# Recognition of a bacterial DUF6922 protein by a helical minibinder

A tryptophan, flanked by two phenylalanines, gives this site on a bacterial DUF6922 domain-containing protein its aromatic center. Small aliphatic residues, polar groups and positive charges surround it. The binder is a 73-residue miniprotein.

Target sequence: MEQSDNMVSNFIEKFSPHLFWDTDRSKLDWTKHRSYIVERVLEYGLFSDWQLLRSRLSVTEIAKLAKQFRQLDTKTLAFISAISNTPKEEFRCYNTKQSNQPHWNF

Starting binder sequence: PPLTKEQEDKAPQAFIAAFAAVKEREKVPVTMSTEDLMFKVWESVADEVFYAKSDEEVERLVEKAYLEIVAAQ

Structure prediction before any mutation:
């Protein structure tokens, strides 16, 4: 277990309940489920949830995780790309939209 | 109407430039980090920024939201 396990458990409880409507929040672990938690905050979080993420992660660290997400809303992708100064082409979800958008007729 | 690729590609850059210009121009003390303020401003203007017809329109949108948010601190 990581040295901050108790703090991590209390930390998860600080996030808005609506983020984890489909899972048991008491079973979430910040280290094990970090990417999942970040994804939920970026898609559905309130400002307070963003501040909680920022208390543990730099915008660069958030962007590094978000690069691997299969889907991100266009507004969310734009924001993370801009604030972290990370080109949108580095994000998996952007490349998926370019290659596999349902409405493309290549 | 669906966003064009051009609108999607330009919006983040236009927003960052507008935000920087407004922040430099306004001397009002801010109690939150720049990144947190950018979050709040983007949350307020993103839909309009994607469809803005000029950089001047983006700056006007960003300035209005910036000042409202700073005033509400």
């Amino acid at each position: 277990m990581e040295q901050s396990d108790n703090m991590v458990s209390n930390f998860i409880e600080k996030f808005s309940p609506h983020l984890f409507w489909d899972t048991d929040r008491s079973k979430l672990d910040w280290t094990k489920h970090r990417s999942y938690i970040v994804e939920r905050v970026l898609e559905y979080g309130l400002f307070s949830d963003w501040q909680l993420l920022r208390s543990r992660l730099s915008v660069t660290e958030i962007a590094k995780l978000a690069k691997q997400f299969r889907q991100l809303d266009t507004k969310t992708l734009a924001f993370i790309s801009a604030i972290s100064n990370t080109p949108k082409e580095e994000f998996r979800c952007y490349n998926t939209k370019q290659s596999n958008q349902p409405h493309w007729n290549f | 109407p669906p966003l064009t690729k051009e609108q999607e590609d330009k919006a983040p850059q236009a927003f960052i430039a507008a935000f920087a210009a407004v922040k430099e121009r306004e001397k009002v003390p801010v109690t939150m980090s720049t990144e947190d303020l950018m979050f709040k401003v983007w949350e307020s203007v993103a839909d309009e920024v994607f469809y803005a017809k000029s950089d001047e329109e983006v700056e006007r949108l960003v300035e209005k939201a910036y000042l409202e948010i700073v005033a509400a601190q």

All structures and outcomes described here are predictions from a structural model, unverified by experiment.

At the start, the binder's second helix lays Phe39 against the target's aromatic center of Phe47, Trp50 and Phe79, then continues past target Lys75. The first helix meets target Thr74, Ala78, Ala82, Lys88 and Tyr94. Each variant makes one substitution in the working design, the best binder so far, and replaces it only by ranking higher.

## 1. E35W

E35W, in the binder's second helix, is predicted to be severely damaging. Glu35 forms a salt bridge with target Arg54 and rests against target Val59 and Ile83. With tryptophan here, the binder cannot be placed reliably. The indole may be too bulky for the space, although there is no dependable structure to confirm this.

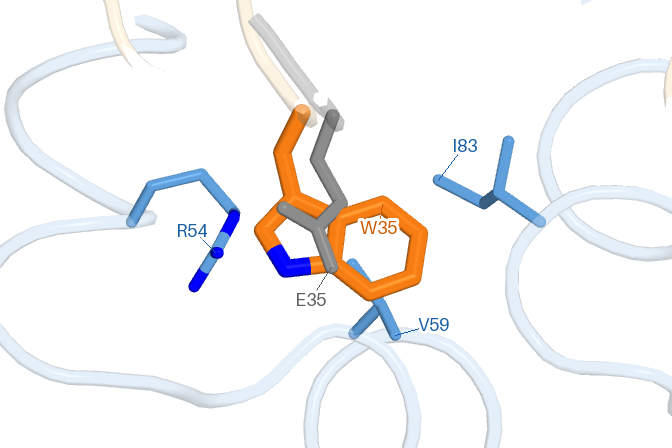
E35W beside target Arg54, Val59 and Ile83, with the old side chain in gray, the new one in orange and target residues in blue. Dashes in these pictures mark polar contacts in a single prediction; some don't hold up in repeat predictions, and the text doesn't count them.

## 2. F39Y

Predicted binding is stronger with F39Y, in the second helix. Tyrosine lies against target Phe47, Trp50 and Phe79 just as phenylalanine does, preserving the aromatic fit while adding a hydroxyl. No new hydrogen bond appears in this variant, so the contacts leave the gain unexplained. Tyr39 joins the working design.

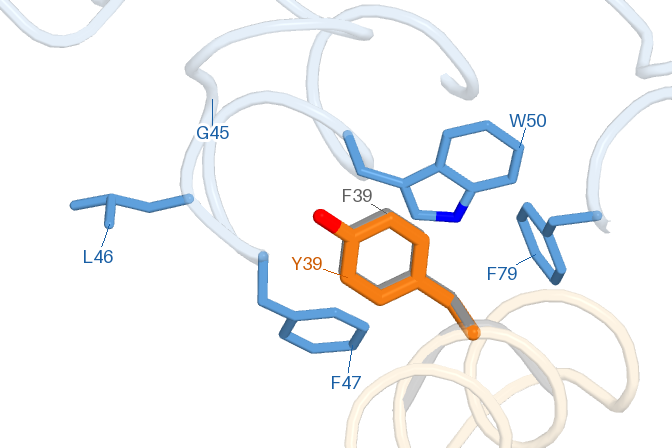
F39Y among target Gly45, Leu46, Phe47, Trp50 and Phe79.

## 3. Y39M

Y39M exchanges that ring for a flexible chain and ranks far lower. Methionine reaches the same target aromatics, but the binder shifts. Its Pro12 and Phe15 move against target Phe79, while its Asp36 loses a hydrogen bond to target Trp50 and its Met38 leaves target Ile83. A flat, rigid ring probably helps set the position of both helices.

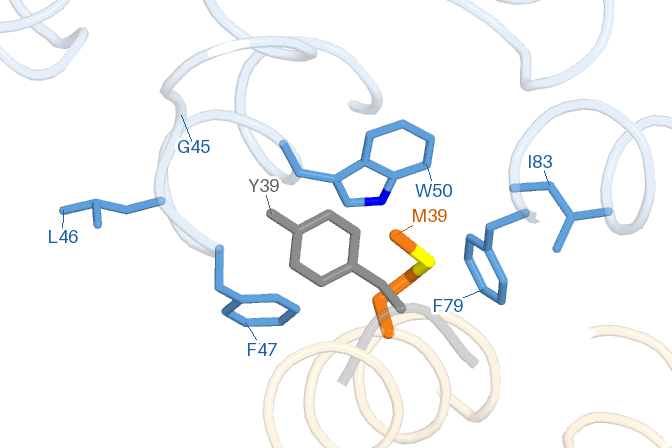
Y39M with target Phe47, Trp50, Phe79 and Ile83.

## 4. F50M

Farther along the second helix, F50M is computed to be highly unfavorable. Binder Phe50 leans on target Thr74 and Lys75, which methionine only grazes. The broad ring seems better able to cover the threonine methyl group and the hydrocarbon stem of the lysine.

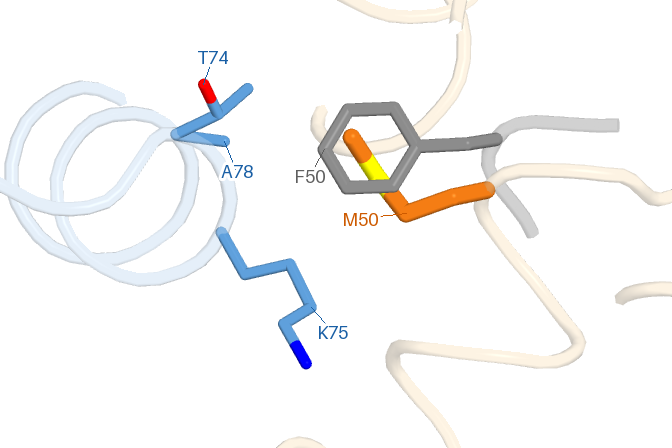
F50M near target Thr74, Lys75 and Ala78.

## 5. Y39L

With Y39L, predicted binding is much weaker. Tyrosine's fit against target Phe47, Trp50 and Phe79 gives way to a complex with no trustworthy arrangement. Leucine and methionine are both hydrophobic, so together they suggest that this position needs aromatic shape as well as a nonpolar surface.

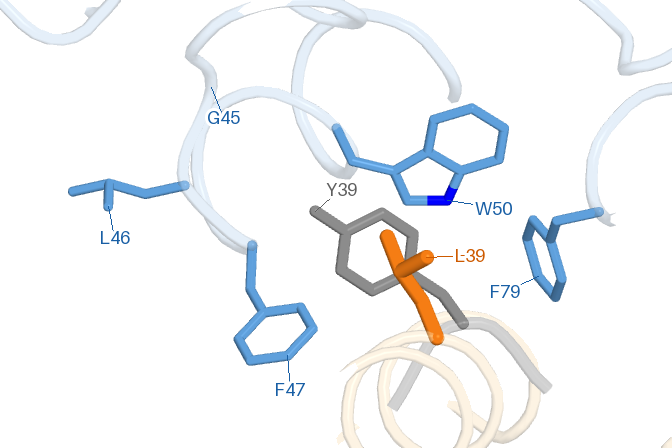
Y39L with target Phe47, Trp50 and Phe79.

## 6. D36S

D36S, in the second helix, is far inferior by the score. Binder Asp36 sits against target Phe47 and hydrogen-bonds to target Trp50 and Gln51; the serine variant finds no convincing placement. Serine can form hydrogen bonds, but it is shorter and uncharged, and probably cannot bridge these donors as the carboxylate does.

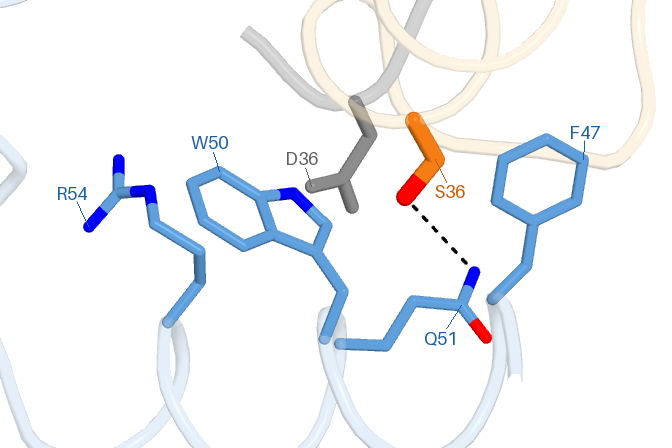
D36S beside target Phe47, Trp50, Gln51 and Arg54.

## 7. D36V

At the same position, D36V ranks far below the working design. Again the model cannot settle on a bound arrangement. Valine could in principle offer nonpolar surface to target Phe47, but its side chain cannot accept hydrogen bonds from target Trp50 or Gln51, which points to a polar role for the aspartate.

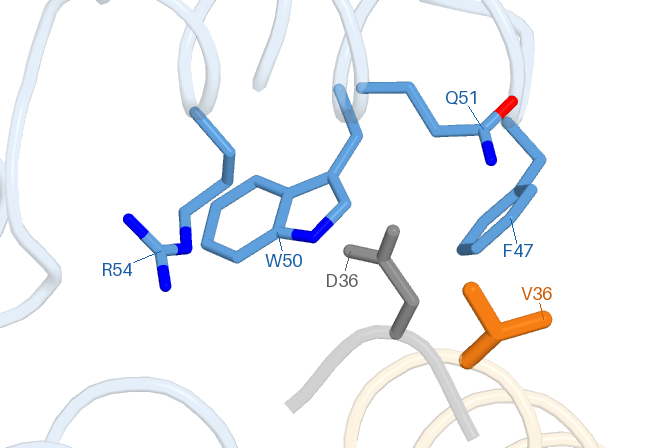
D36V beside target Phe47, Trp50, Gln51 and Arg54.

## 8. E35D

E35D shortens the acidic side chain by one carbon and is computed to be unfavorable. The salt bridge to target Arg54 survives, but contact with target Val59 is lost. Elsewhere, binder Asp9 gains a backbone hydrogen bond with target Lys88. Charge alone appears insufficient at position 35, and reaching the valine may matter.

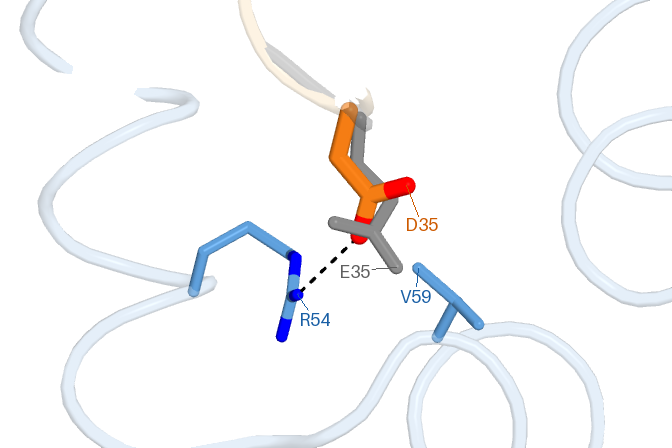
E35D with target Arg54 and Val59.

## 9. A46P

Placing proline in the second helix, as A46P, weakens predicted binding. Ala46 touches target Lys75, whereas proline has no lasting target contact. Binder Met38, Trp42 and Asp47 also lose packing, although new contacts arise, including a salt bridge from binder Glu8 to target Lys88. Proline lacks a backbone amide hydrogen and may distort this stretch of helix.

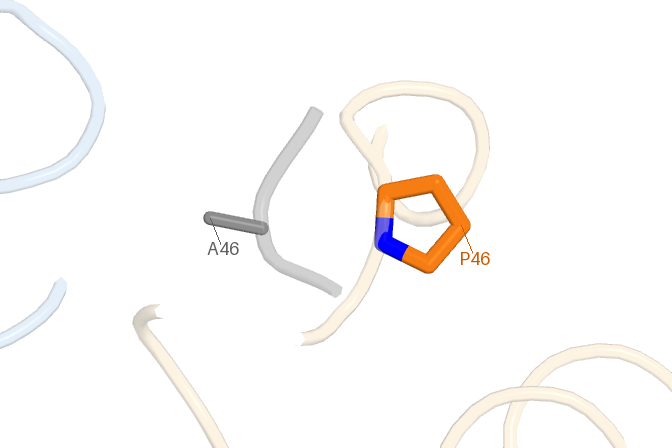
A46P with the old binder laid onto the new pose and no target residue close enough to draw.

## 10. K40E

K40E reverses a charge on the second helix and is predicted to be very damaging. Both side chains lie against target Phe47, and the only other difference is a new contact between binder Met38 and target Phe79. The contacts do not account for the loss. One possibility is repulsion from the binder's own Asp36 and Glu43, each about a turn away.

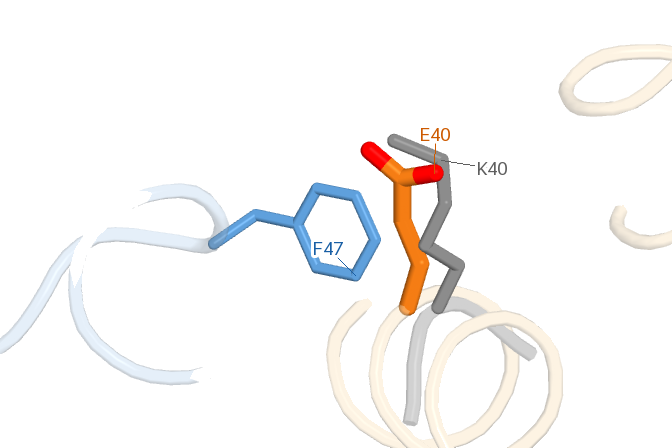
K40E next to target Phe47.

## 11. E35P

E35P is superior by the score. Proline gives up the salt bridge to target Arg54, instead nestling against that residue while keeping contact with target Val59. Binder Tyr39 also gains a hydrogen bond to the backbone of target Gly45.

Position 35 lies toward the beginning of its helix, where proline is generally easier to accommodate. Taken with tryptophan and aspartate, the result suggests that compact packing which reaches the valine counts for more than charge. Pro35 is carried forward with Tyr39.

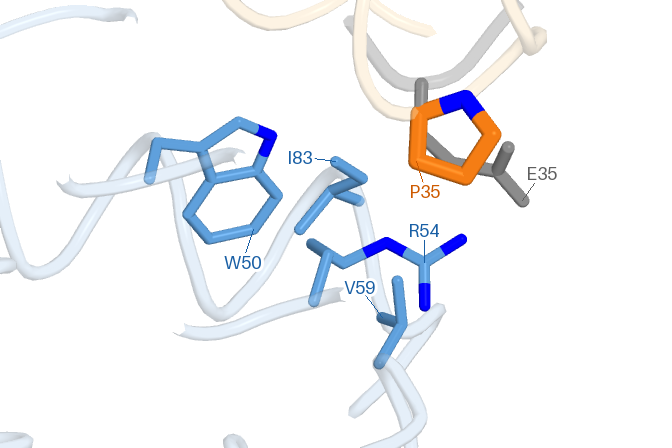
E35P among target Trp50, Arg54, Val59 and Ile83.

## 12. F15L

In the first helix, F15L makes predicted binding much weaker. Phe15 only brushes target Ala82, and leucine makes no persistent contact. Yet the hydrogen bonds from binder Asp36 to target Gln51 and from binder Trp42 to the target Lys75 backbone disappear, even as salt bridges form to target Arg54 and Lys88. The ring may support the interface indirectly, by bracing the binder's helices.

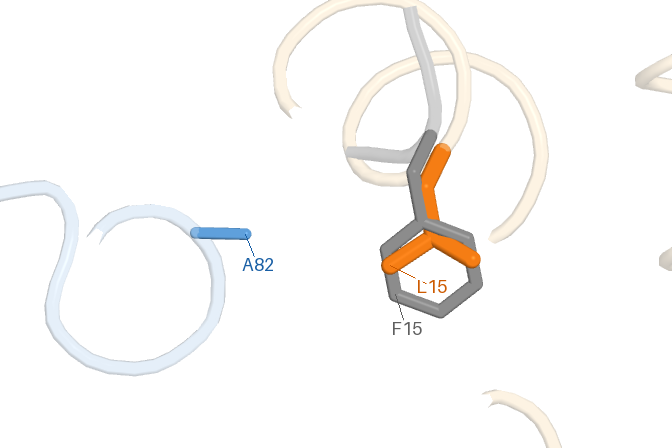
F15L near target Ala82.

## 13. E8M

E8M, earlier in the first helix, ranks far lower. Glu8 rests on target Thr74, and the methionine variant yields no reliable complex. That modest contact does not explain so large an effect.

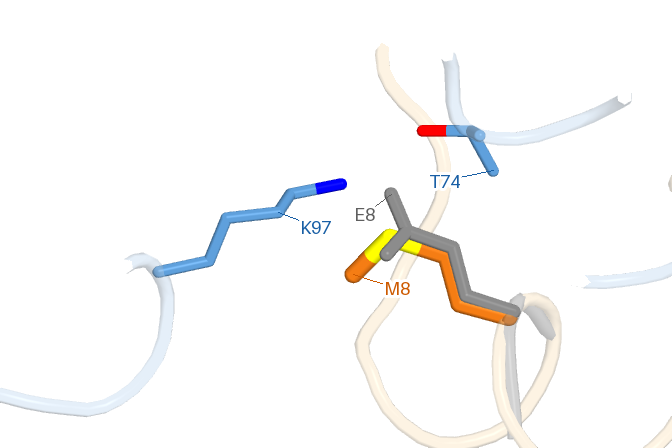
E8M, with the variant laid onto the earlier design's pose, near target Thr74 and Lys97.

## 14. Q13S

Q13S is predicted to be tolerated, leaving the ranking about the same. Neither glutamine nor serine consistently touches the target from this first-helix position, which plausibly explains the indifference. The working design keeps Gln13.

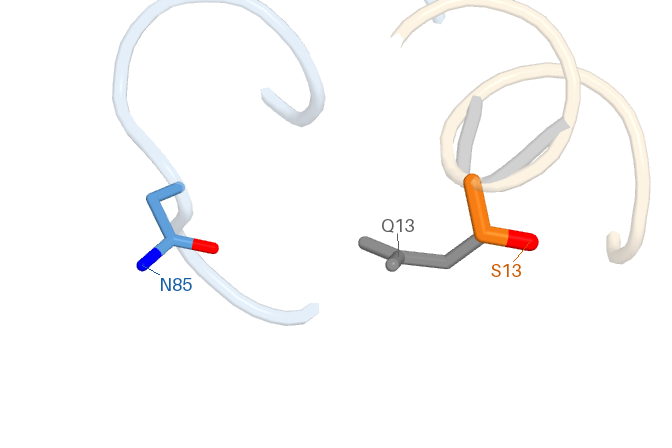
Q13S near target Asn85.

## 15. D9Q

Replacing a first-helix acid with a longer amide, D9Q, is computed to be strongly unfavorable. Asp9 lies against target Lys88 and hydrogen-bonds to target Tyr94. Glutamine keeps the hydrogen bond but loses the lysine, and a new bond from binder Lys5 to target Gln98 does not compensate. A negative charge near that lysine may be what is missing.

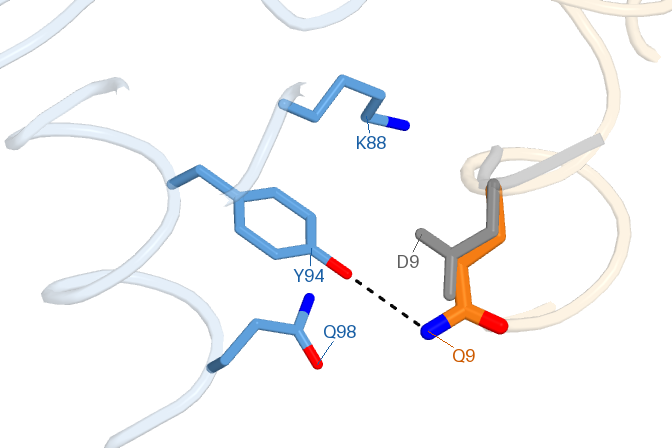
D9Q with target Lys88, Tyr94 and Gln98.

## 16. D36E

D36E lengthens the side chain without changing its charge, and the variant is far inferior by the score. Glutamate touches target Phe47, Trp50, Gln51 and Arg54, keeping the hydrogen bond to Trp50 and adding a salt bridge to Arg54. However, the bond to Gln51 is lost, as is that between binder Tyr39 and target Gly45. Alongside serine and valine, this suggests a need for a carboxylate at precisely aspartate's reach.

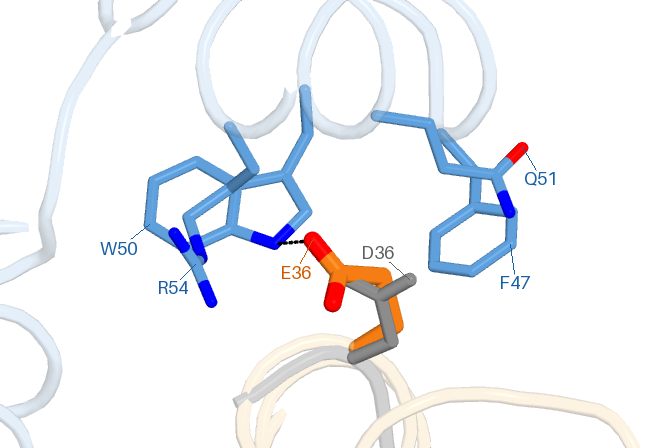
D36E among target Phe47, Trp50, Gln51 and Arg54.

## 17. K40W

Predicted binding is far weaker with K40W. Tryptophan, like lysine, contacts target Phe47, but the surrounding polar network rearranges. Binder Asp36 trades its hydrogen bond with target Gln51 for a salt bridge with target Arg54, and target Lys75 pairs with binder Glu43 instead of Asp47. Since glutamate also keeps the Phe47 contact and fares poorly, lysine's positive charge may be the useful feature.

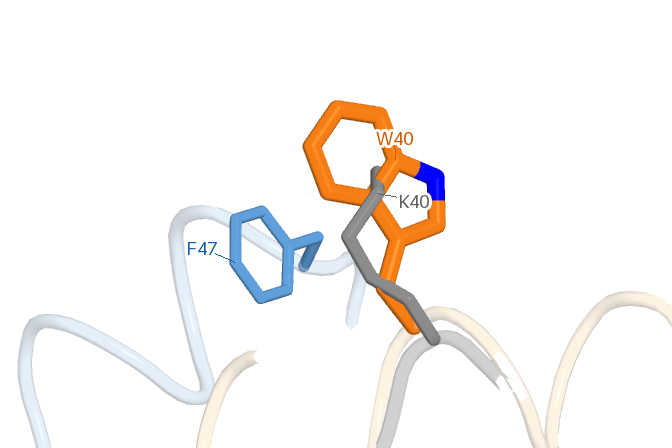
K40W next to target Phe47.

## 18. D9S

D9S ranks lower than the working design. Serine hydrogen-bonds to target Lys88, but gives up aspartate's packing there and its bond to target Tyr94. The penalty is smaller than with glutamine, perhaps because serine still engages the lysine.

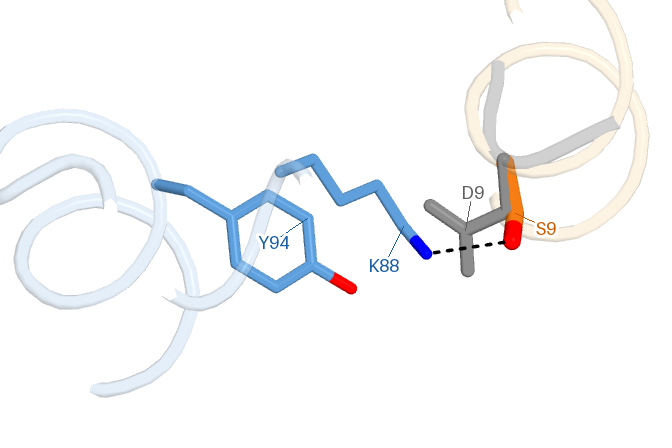
D9S with target Lys88 and Tyr94.

## 19. I16R

I16R, in the first helix, is predicted to be advantageous. Isoleucine simply touches target Ala82. Arginine preserves that contact, hydrogen-bonds to the backbone of target Ala82 and Ile83, and both lies against and bonds to target Asn85. Binder Pro12 also gains contact with target Ser81.

A target helix gives way to a loop here, and the guanidinium group probably caps its exposed carbonyls while the arginine stem supplies nonpolar contact. Arg16 is retained.

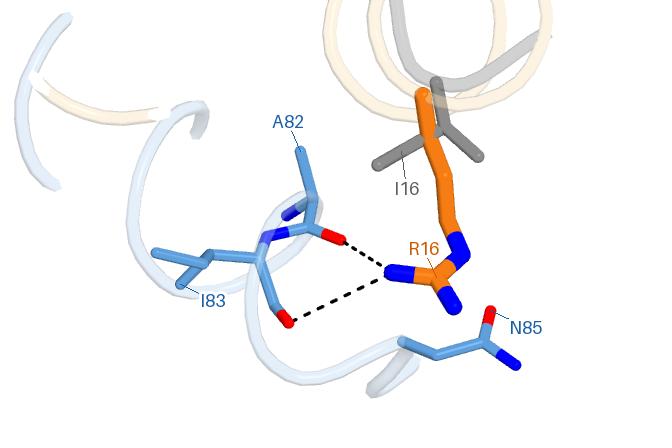
I16R beside target Ala82, Ile83 and Asn85.

## What the target wants from a binder

The best design overall combines I16R, E35P and F39Y. It ranks far higher than the starting binder, and its interface is predicted with confidence.

Final binder sequence: PPLTKEQEDKAPQAFRAAFAAVKEREKVPVTMSTPDLMYKVWESVADEVFYAKSDEEVERLVEKAYLEIVAAQ

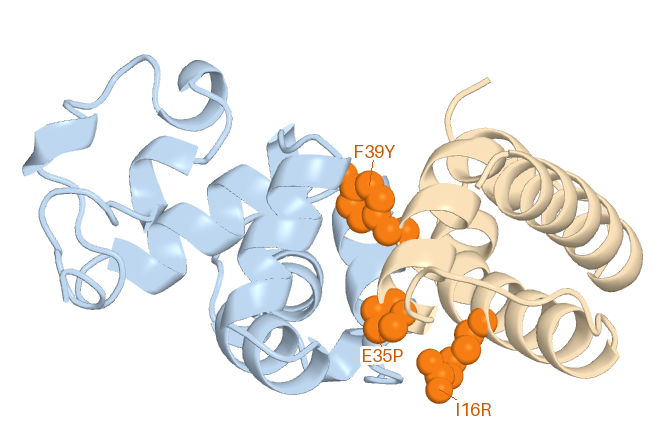
The whole final complex, with the target in pale blue, the binder in pale orange and the side chains changed by I16R, E35P and F39Y as orange spheres.

On the binder's second helix, the predictions favor an aromatic ring at 39, preferably tyrosine, against target Phe47, Trp50 and Phe79. Beside it they favor aspartate at 36 to bond with target Trp50 and Gln51, lysine at 40 over target Phe47, and a compact proline at 35 against target Arg54 and Val59. Binder Trp42, Ala46, Asp47 and Phe50 gather around target Lys75. Alanine is preferred to proline at 46 and the ring to methionine at 50, while positions 42 and 47 remain untested.

On the first helix, the predictions favor arginine at 16 to reach the target backbone near Asn85, aspartate at 9 beside target Lys88, and keeping Glu8 and Phe15 despite their modest direct contacts. Position 13 accepts either glutamine or serine.

The changes to avoid, as modelled, are aliphatic replacements for the rings at 15, 39 and 50, great bulk or a shortened acid at 35, proline at 46, and departures from the particular charged residues at 8, 9, 36 and 40. Added salt bridges are a poor guide here, since several variants gain them and still have weaker predicted binding.